# Swapping residues in a nanobody against a CHAD domain-containing protein

The target is a CHAD domain-containing protein from Phyllobacterium.

Target sequence: MLDPLERKALKRGRRFHRLRPEARHRLRITLKKLRCSAEFFLPLYANQASTRKYLKQLSRLQDALGKANDIRTTRTLLSDVREHVDSPGVHRAIGAVIGWQGHIEPAGARRLNNSWRKFRRTAPFWPC

Starting nanobody, numbered sequentially along the chain: QVQLQESGGGLVQAGGSLRLSCAASGTISRNSPTGWYRQAPGKEREFVAAILNNGITLYADSVKGRFTISRDNAKNTVYLQMNSLKPEDTAVYYCAVRQLDPAGTELEYYWGQGTQVTVSS

This is the structural model for those sequences.
Amino acid sequence: MLDPLERKALKRGRRFHRLRPEARHRLRITLKKLRCSAEFFLPLYANQASTRKYLKQLSRLQDALGKANDIRTTRTLLSDVREHVDSPGVHRAIGAVIGWQGHIEPAGARRLNNSWRKFRRTAPFWPC
Amino acid sequence: QVQLQESGGGLVQAGGSLRLSCAASGTISRNSPTGWYRQAPGKEREFVAAILNNGITLYADSVKGRFTISRDNAKNTVYLQMNSLKPEDTAVYYCAVRQLDPAGTELEYYWGQGTQVTVSS
């Protein structure tokens, strides 16, 4: 049960740094299923150090992917606001938010790629 | 099923206050960016206020200092506190949320049905 989900996640994460938004989203879904399944089996493996390490790395990866998604949803809302406002002050505030996101995106991208690499290197806590 | 439900509208005298609520169903993520818009008869829909995932708020100039947007993530509800109401604030008020759809493949735009606010002089 867990092995097929992990294999699927690793397959979908091939060339992680080059994933298009759609492919990245499919990976996010697979990682959610993997996390849920892993937590379901947690009582069998709760006292192993490898369990904590695996779930920590998976959680960090999911958080990083979530932040990239938050940027996308925020930009969509701000686009709607632009269409319904005639205020230069609001347009400047929107520009500042979008500019800040663009400023922090490169560091965020590096942290995301590093999170994937660490997760990929982390051995599963369940037996093969 | 209804994804967003506005409430709290009504008739109020100028200078009065109302609090609008935008309650989101459990399928809408709790920290999703949310906006309030309004449309008066014969006018185009206009932006009122928004709250972003990181808690940053935006206000139209016409409502700044009088309206406050806030979020209660435990109730999955966004509020618009409207103080010092003026007849010019009379409109149908709509909330909108942006998130990914349940299948997780497309950005979704959820609009409520609207709630009427009428400010008499």

Every structure and binding effect here is computed rather than measured, so treat each as an informed guess.

## 1. Gly35Ile and Tyr109Asn

Gly35Ile in CDR1 with Tyr109Asn in CDR3 gives a predicted poorer binder than the starting design. Gly35 grazes target Leu77 and Tyr109 rests against target Thr76, but the mutant cannot be placed reliably. Crowding at 35 or losing the ring at 109 could be responsible.

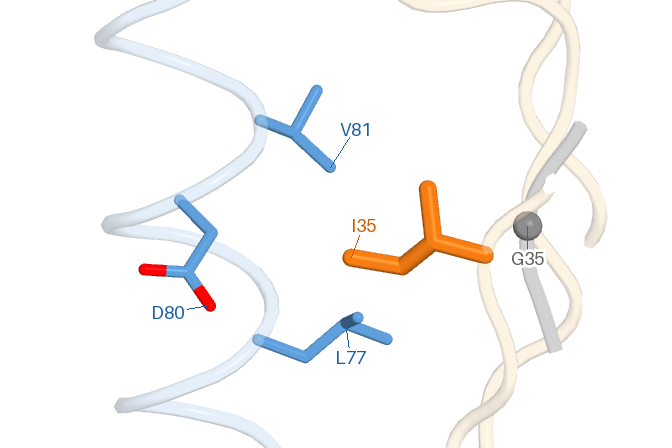
Gly35Ile near target Leu77, Asp80 and Val81, with the old residue gray, the new one orange and the target's residues blue. Dashes in these pictures mark polar contacts in a single prediction; the text counts only contacts that most of the models share.

## 2. Thr34Ala and Arg98Tyr

The binding prediction for Thr34Ala in CDR1 with Arg98Tyr in CDR3 is a loss. Thr34 only brushes target Leu77, while Arg98 lies against target Thr76 and Leu77 and salt-bridges Asp80. No convincing pose emerges. Tyrosine cannot supply that charge pairing, though either swap may contribute.

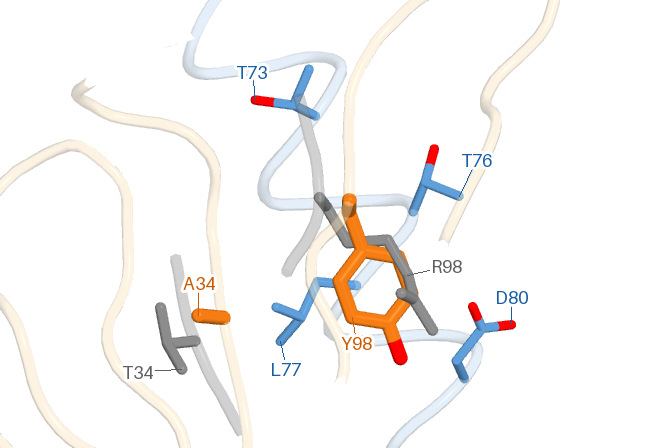
Arg98Tyr and Thr34Ala with target Thr73, Thr76, Leu77 and Asp80.

## 3. Asn31Ile

Asn31Ile in CDR1 is expected to tighten binding, and this mutant becomes the current lead. Neither side chain holds a steady target contact, so the effect looks indirect. Binder Arg30 gains a salt bridge to target Asp70, Asn53 a hydrogen bond to target Thr73, and Tyr109 packing against target Asp80. Binder Arg45, Phe47 and Leu107 give up some packing.

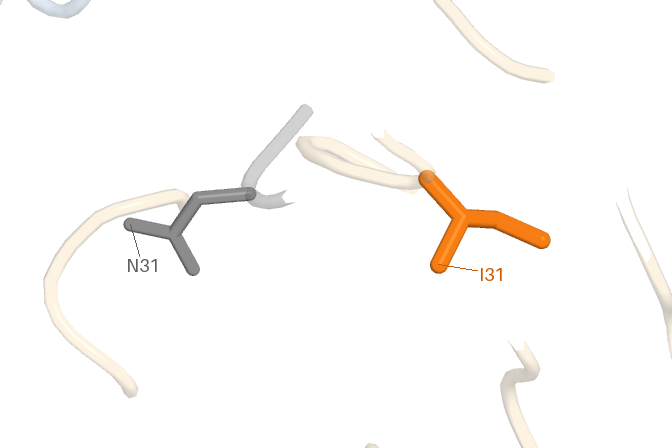
Asn31Ile, with the old binder laid onto the new pose and no target residue close enough to draw.

## 4. Arg98Lys

Arg98Lys in CDR3 makes a predicted poorer binder than the current lead. Arginine's packing and its bridge to target Asp80 give way to an uncertain pose. Lysine keeps the charge, so arginine's reach or hydrogen-bonding geometry may matter in this background.

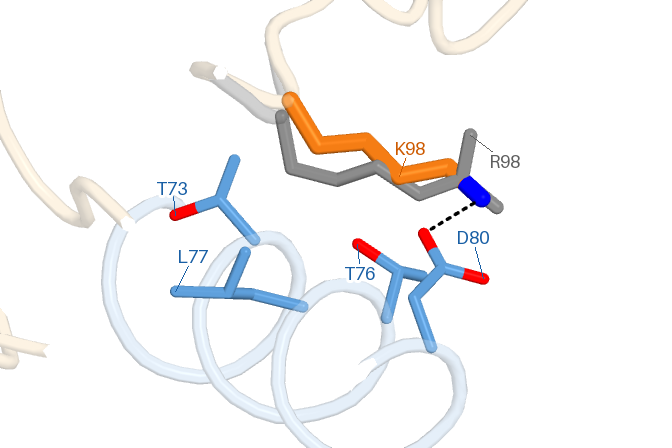
Arg98Lys with target Thr73, Thr76, Leu77 and Asp80.

## 5. Thr34Pro and Gly104Thr

The computed call for Thr34Pro in CDR1 with Gly104Thr in CDR3 is a large loss. Thr34 skims target Leu77, Gly104 skims target Glu22 and His25, and the mutant has no dependable pose. Such light contacts explain little; adding proline or removing glycine may strain the backbone.

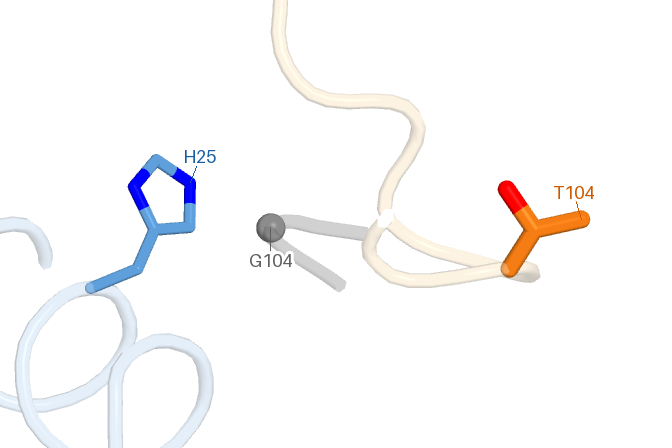
Gly104Thr near target His25, with the mutant laid onto the earlier design's pose.

## 6. Gly35Leu and Leu100Val

Gly35Leu in CDR1 and Leu100Val in CDR3 are together expected to loosen binding. Position 35 trades a faint touch on target Leu77 for one on Val81. Leu100 brushes target His25, Arg28, Asn69 and Arg72, whereas Val100 settles against target Thr73.

The pose shifts. Despite some new contacts, binder Pro33 leaves target Thr73, and target His84 loses its packing with binder Tyr37 and its backbone hydrogen bond with binder Phe47. Those losses may outweigh the gains.

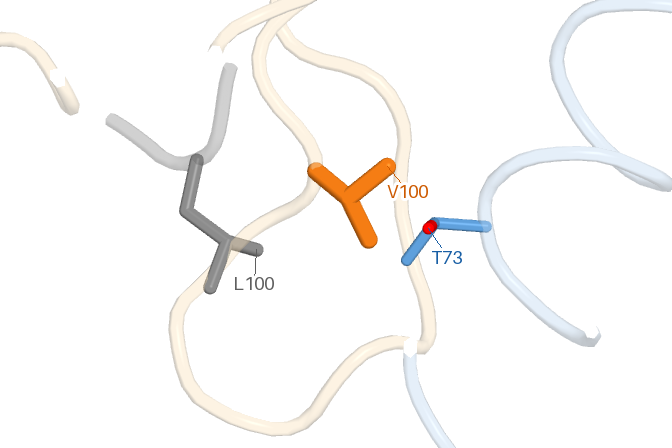
Leu100Val near target Thr73, with the old binder laid onto the new pose.

## 7. Leu52Phe and Ile56Tyr

Leu52Phe with Ile56Tyr, both in CDR2, yields a far poorer predicted binder. Leu52 nestles against target Thr74, Leu78 and Val97, and Ile56 just reaches that valine. The mutant cannot be confidently positioned, perhaps because one or both rings are too bulky for this largely nonpolar patch.

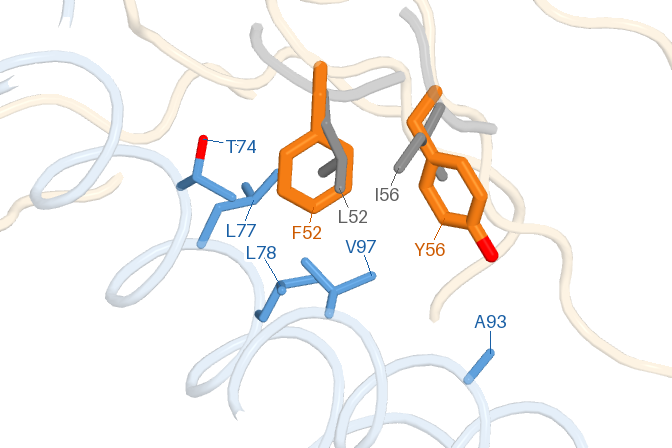
Leu52Phe and Ile56Tyr laid onto the earlier design's pose, with target Thr74, Leu77, Leu78, Ala93 and Val97.

## 8. Pro33Lys

The binding prediction for Pro33Lys in CDR1 is a large loss. Proline sits against target Thr73 and Leu77, and lysine leaves no trustworthy pose. Burying a charge beside that leucine is plausibly costly.

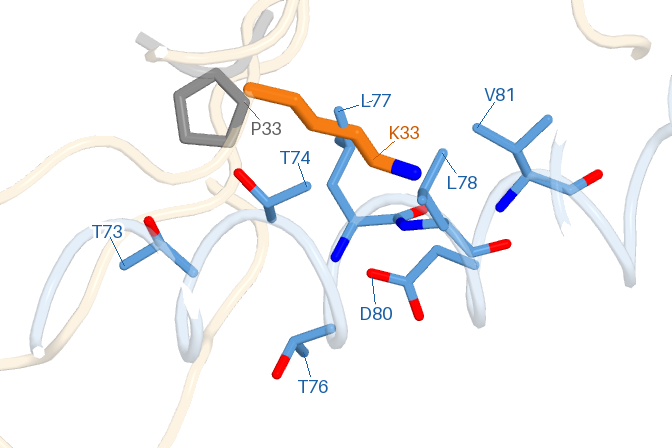
Pro33Lys laid onto the earlier design's pose, with target residues including Thr73, Leu77 and Val81.

## 9. Pro33Leu

Pro33Leu is expected to tighten binding greatly, and it joins Asn31Ile in the current lead. Where proline packs against target Thr73 and Leu77, leucine only grazes Leu77 and Val81, but the pose shifts. Binder Ile31 now meets target Asp70 and Thr73. Framework Phe47 gains target Val90 while losing Val81 and its backbone bond to His84, and binder Tyr37 also leaves that histidine. The benefit seems to come from reseating the whole nanobody.

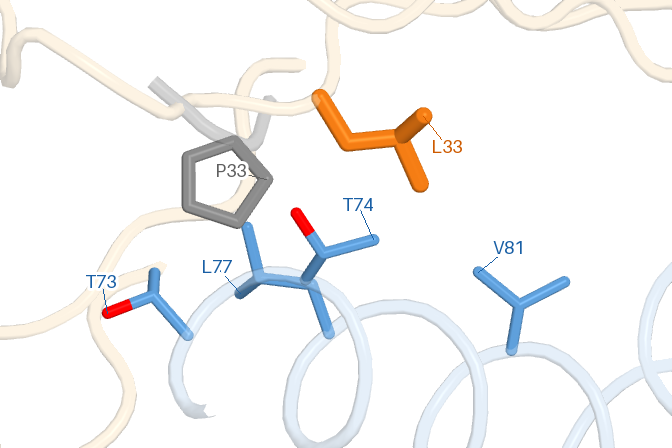
Pro33Leu with target Thr73, Thr74, Leu77 and Val81.

## 10. Ala103Lys

Ala103Lys in CDR3 is modelled as roughly on par with the current lead and is not kept. Alanine rests on target His25, while lysine merely brushes target Pro21, Glu22 and His25. No salt bridge forms with the glutamate, which may be why the charge adds nothing evident.

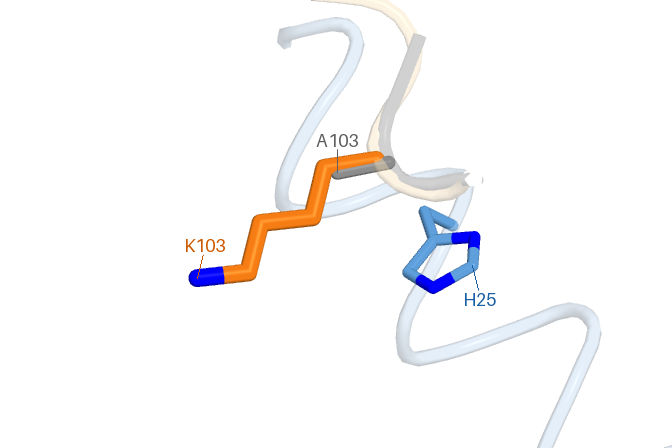
Ala103Lys beside target His25.

## 11. Tyr109Arg

The computed call for Tyr109Arg in CDR3 is essentially no change, so tyrosine stays. Its hydrogen bond and packing with target Asp80 become a salt bridge, and binder Arg98 and Leu100 gain some packing. The two ways of engaging the aspartate appear comparable.

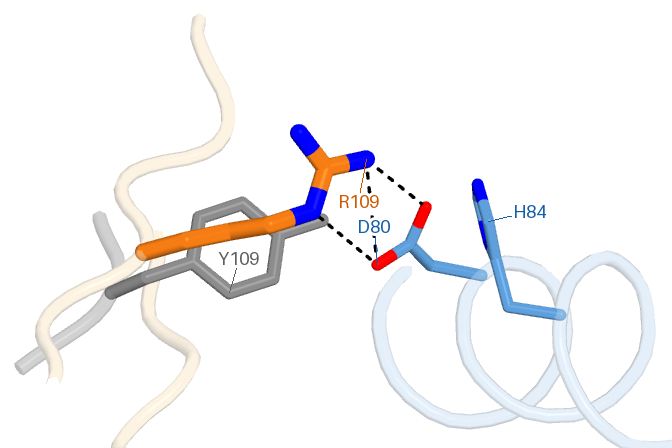
Tyr109Arg with target Asp80 and His84.

## 12. Leu58His

Leu58His in CDR2 is expected to weaken binding greatly. Leucine leans on target Ile94, and histidine reaches both Ile94 and Ala93. Binder Leu33 gains target Val81, while binder Ile56 loses target Val97. A polar ring probably suits this hydrophobic surface poorly, even when it touches more of it.

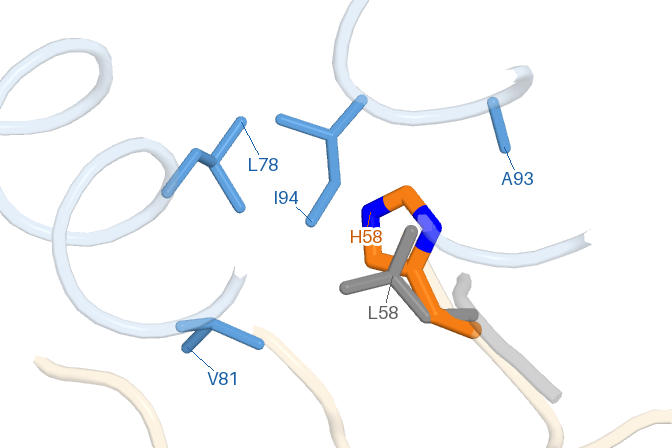
Leu58His with target Leu78, Val81, Ala93 and Ile94.

## 13. Leu100Tyr

Leu100Tyr in CDR3 gives a predicted poorer binder. Both side chains lie against target Thr73 and Thr76, and tyrosine adds a hydrogen bond to Thr76. However, binder Arg98 loses its packing with target Val81, suggesting that the larger ring disturbs its neighbours.

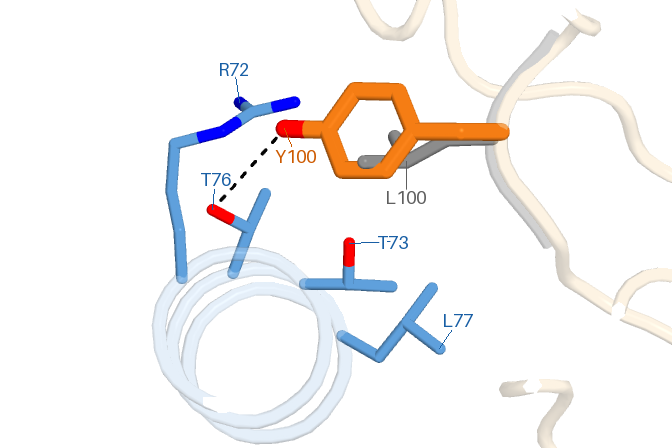
Leu100Tyr with target Arg72, Thr73, Thr76 and Leu77.

## 14. Leu58Pro and Leu107Phe

The binding prediction for Leu58Pro in CDR2 with Leu107Phe in CDR3 is a large loss. Position 58 moves from target Ile94 to Val90, while position 107 keeps target Asp80 and adds Thr76 and Leu77. Packing grows elsewhere too, so the contacts do not readily explain the result. Proline may distort its strand, but neither swap is tested alone.

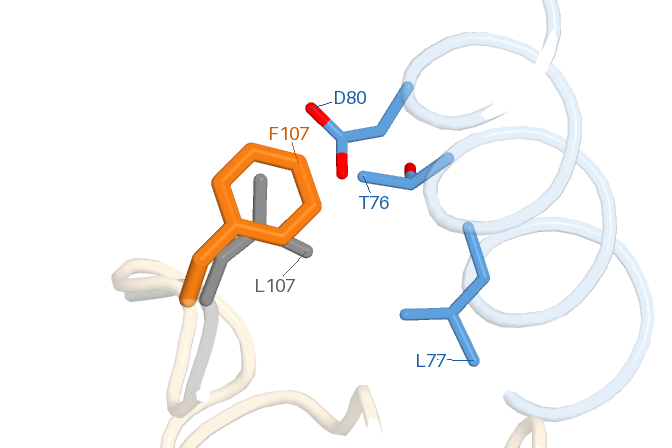
Leu107Phe with target Thr76, Leu77 and Asp80.

## 15. Leu52Val and Arg98Thr

Leu52Val in CDR2 and Arg98Thr in CDR3 are together expected to tighten binding, and both enter the current lead. Leu52 packs against target Leu78, whereas valine only skims Thr74 and Leu78. Position 98 gives up its salt bridge to target Asp80 and its contact with Val81 to sit against Leu77.

Binder Leu33 now presses on target Leu77 and Val81, and binder Asn54 hydrogen-bonds to target Thr74, although binder Ala103 leaves target His25. Smaller side chains may let their neighbours seat better, but the credit belongs to the pair.

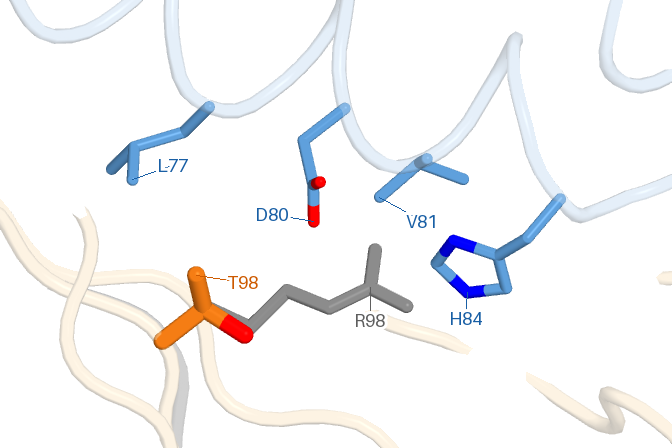
Arg98Thr with target Leu77, Asp80, Val81 and His84.

## 16. Leu33Pro

Leu33Pro, restoring the original CDR1 residue, makes a far poorer predicted binder. Leucine's fit against target Leu77 and Val81 is replaced by an unreliable pose. This agrees with mutant 9 and suggests that the patch favors a nonpolar side chain with more reach than proline.

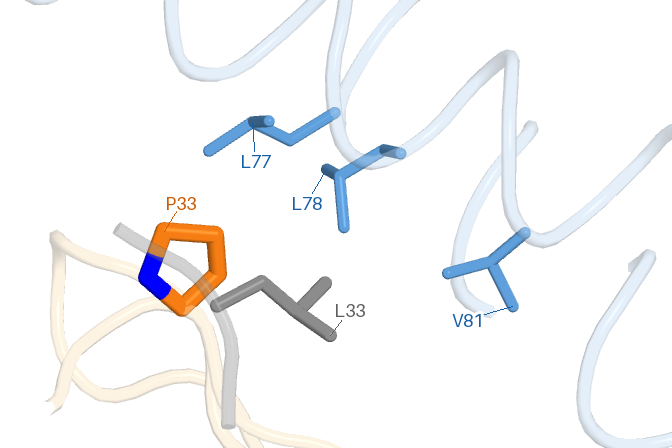
Leu33Pro laid onto the earlier design's pose, with target Leu77, Leu78 and Val81.

## 17. Leu100Lys

The computed call for Leu100Lys in CDR3 is a large loss. Lysine keeps leucine's contact with target Thr73, loses Thr76, and brings a positive charge near target Arg72. Binder Gly104 loses its backbone hydrogen bond to that arginine, and binder Leu33 leaves target Val81. Charge repulsion is a likely cause.

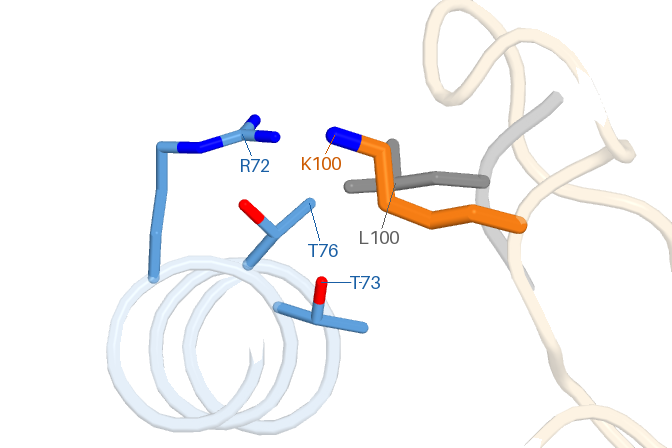
Leu100Lys with target Arg72, Thr73 and Thr76.

## The final design and what this target wants

The best design is mutant 15, carrying Asn31Ile, Pro33Leu, Leu52Val and Arg98Thr. It is predicted to bind far better than the start, with a confidently modelled interface.

Final sequence: QVQLQESGGGLVQAGGSLRLSCAASGTISRISLTGWYRQAPGKEREFVAAIVNNGITLYADSVKGRFTISRDNAKNTVYLQMNSLKPEDTAVYYCAVTQLDPAGTELEYYWGQGTQVTVSS

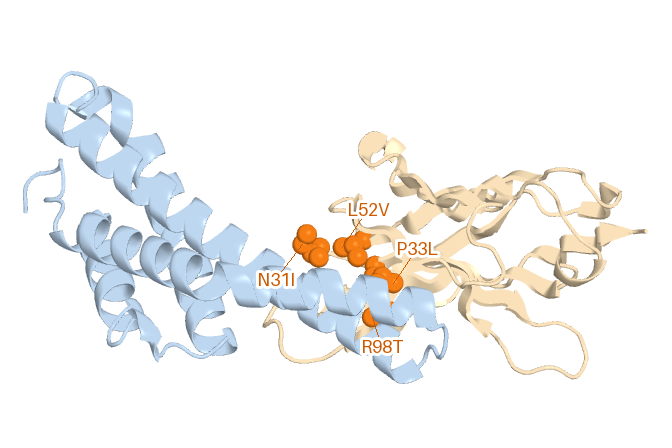
The final complex, with the target pale blue, the binder pale orange and side chains that differ from the start as orange spheres.

The predictions favor medium-sized aliphatic side chains against the target's helices. The best-supported are binder Leu33 on target Leu77 and Val81, Leu58 on target Ile94, and Leu100 on target Thr73 and Thr76. Binder Ile31 extends this surface to target Asp70 and Thr73, Ile56 to target Leu78, and the aromatic Phe47 to target Val85 and Val90. With Leu33 present, the smaller Val52 and Thr98 are favored as a pair, even at the cost of a salt bridge.

Polar contacts surround this core in the model: binder Arg30 with target Asp70, Tyr37 with target His84, Asn54 with target Thr74, and Asp61 with target Ser87 and Gly89, none of them probed by a swap. CDR3 adds backbone hydrogen bonds to target His25 and Arg72. Binder position 109 can meet target Asp80 with tyrosine or arginine, and position 103 tolerates alanine or lysine.

In the binder, the predictions argue against lysine or proline at 33, histidine at 58, and lysine or tyrosine at 100, as well as lysine at 98 in the earlier pose. Bulk at 35, aromatics at 52 and 56, and proline at 34 or 58 also look risky, though that evidence comes only from paired swaps.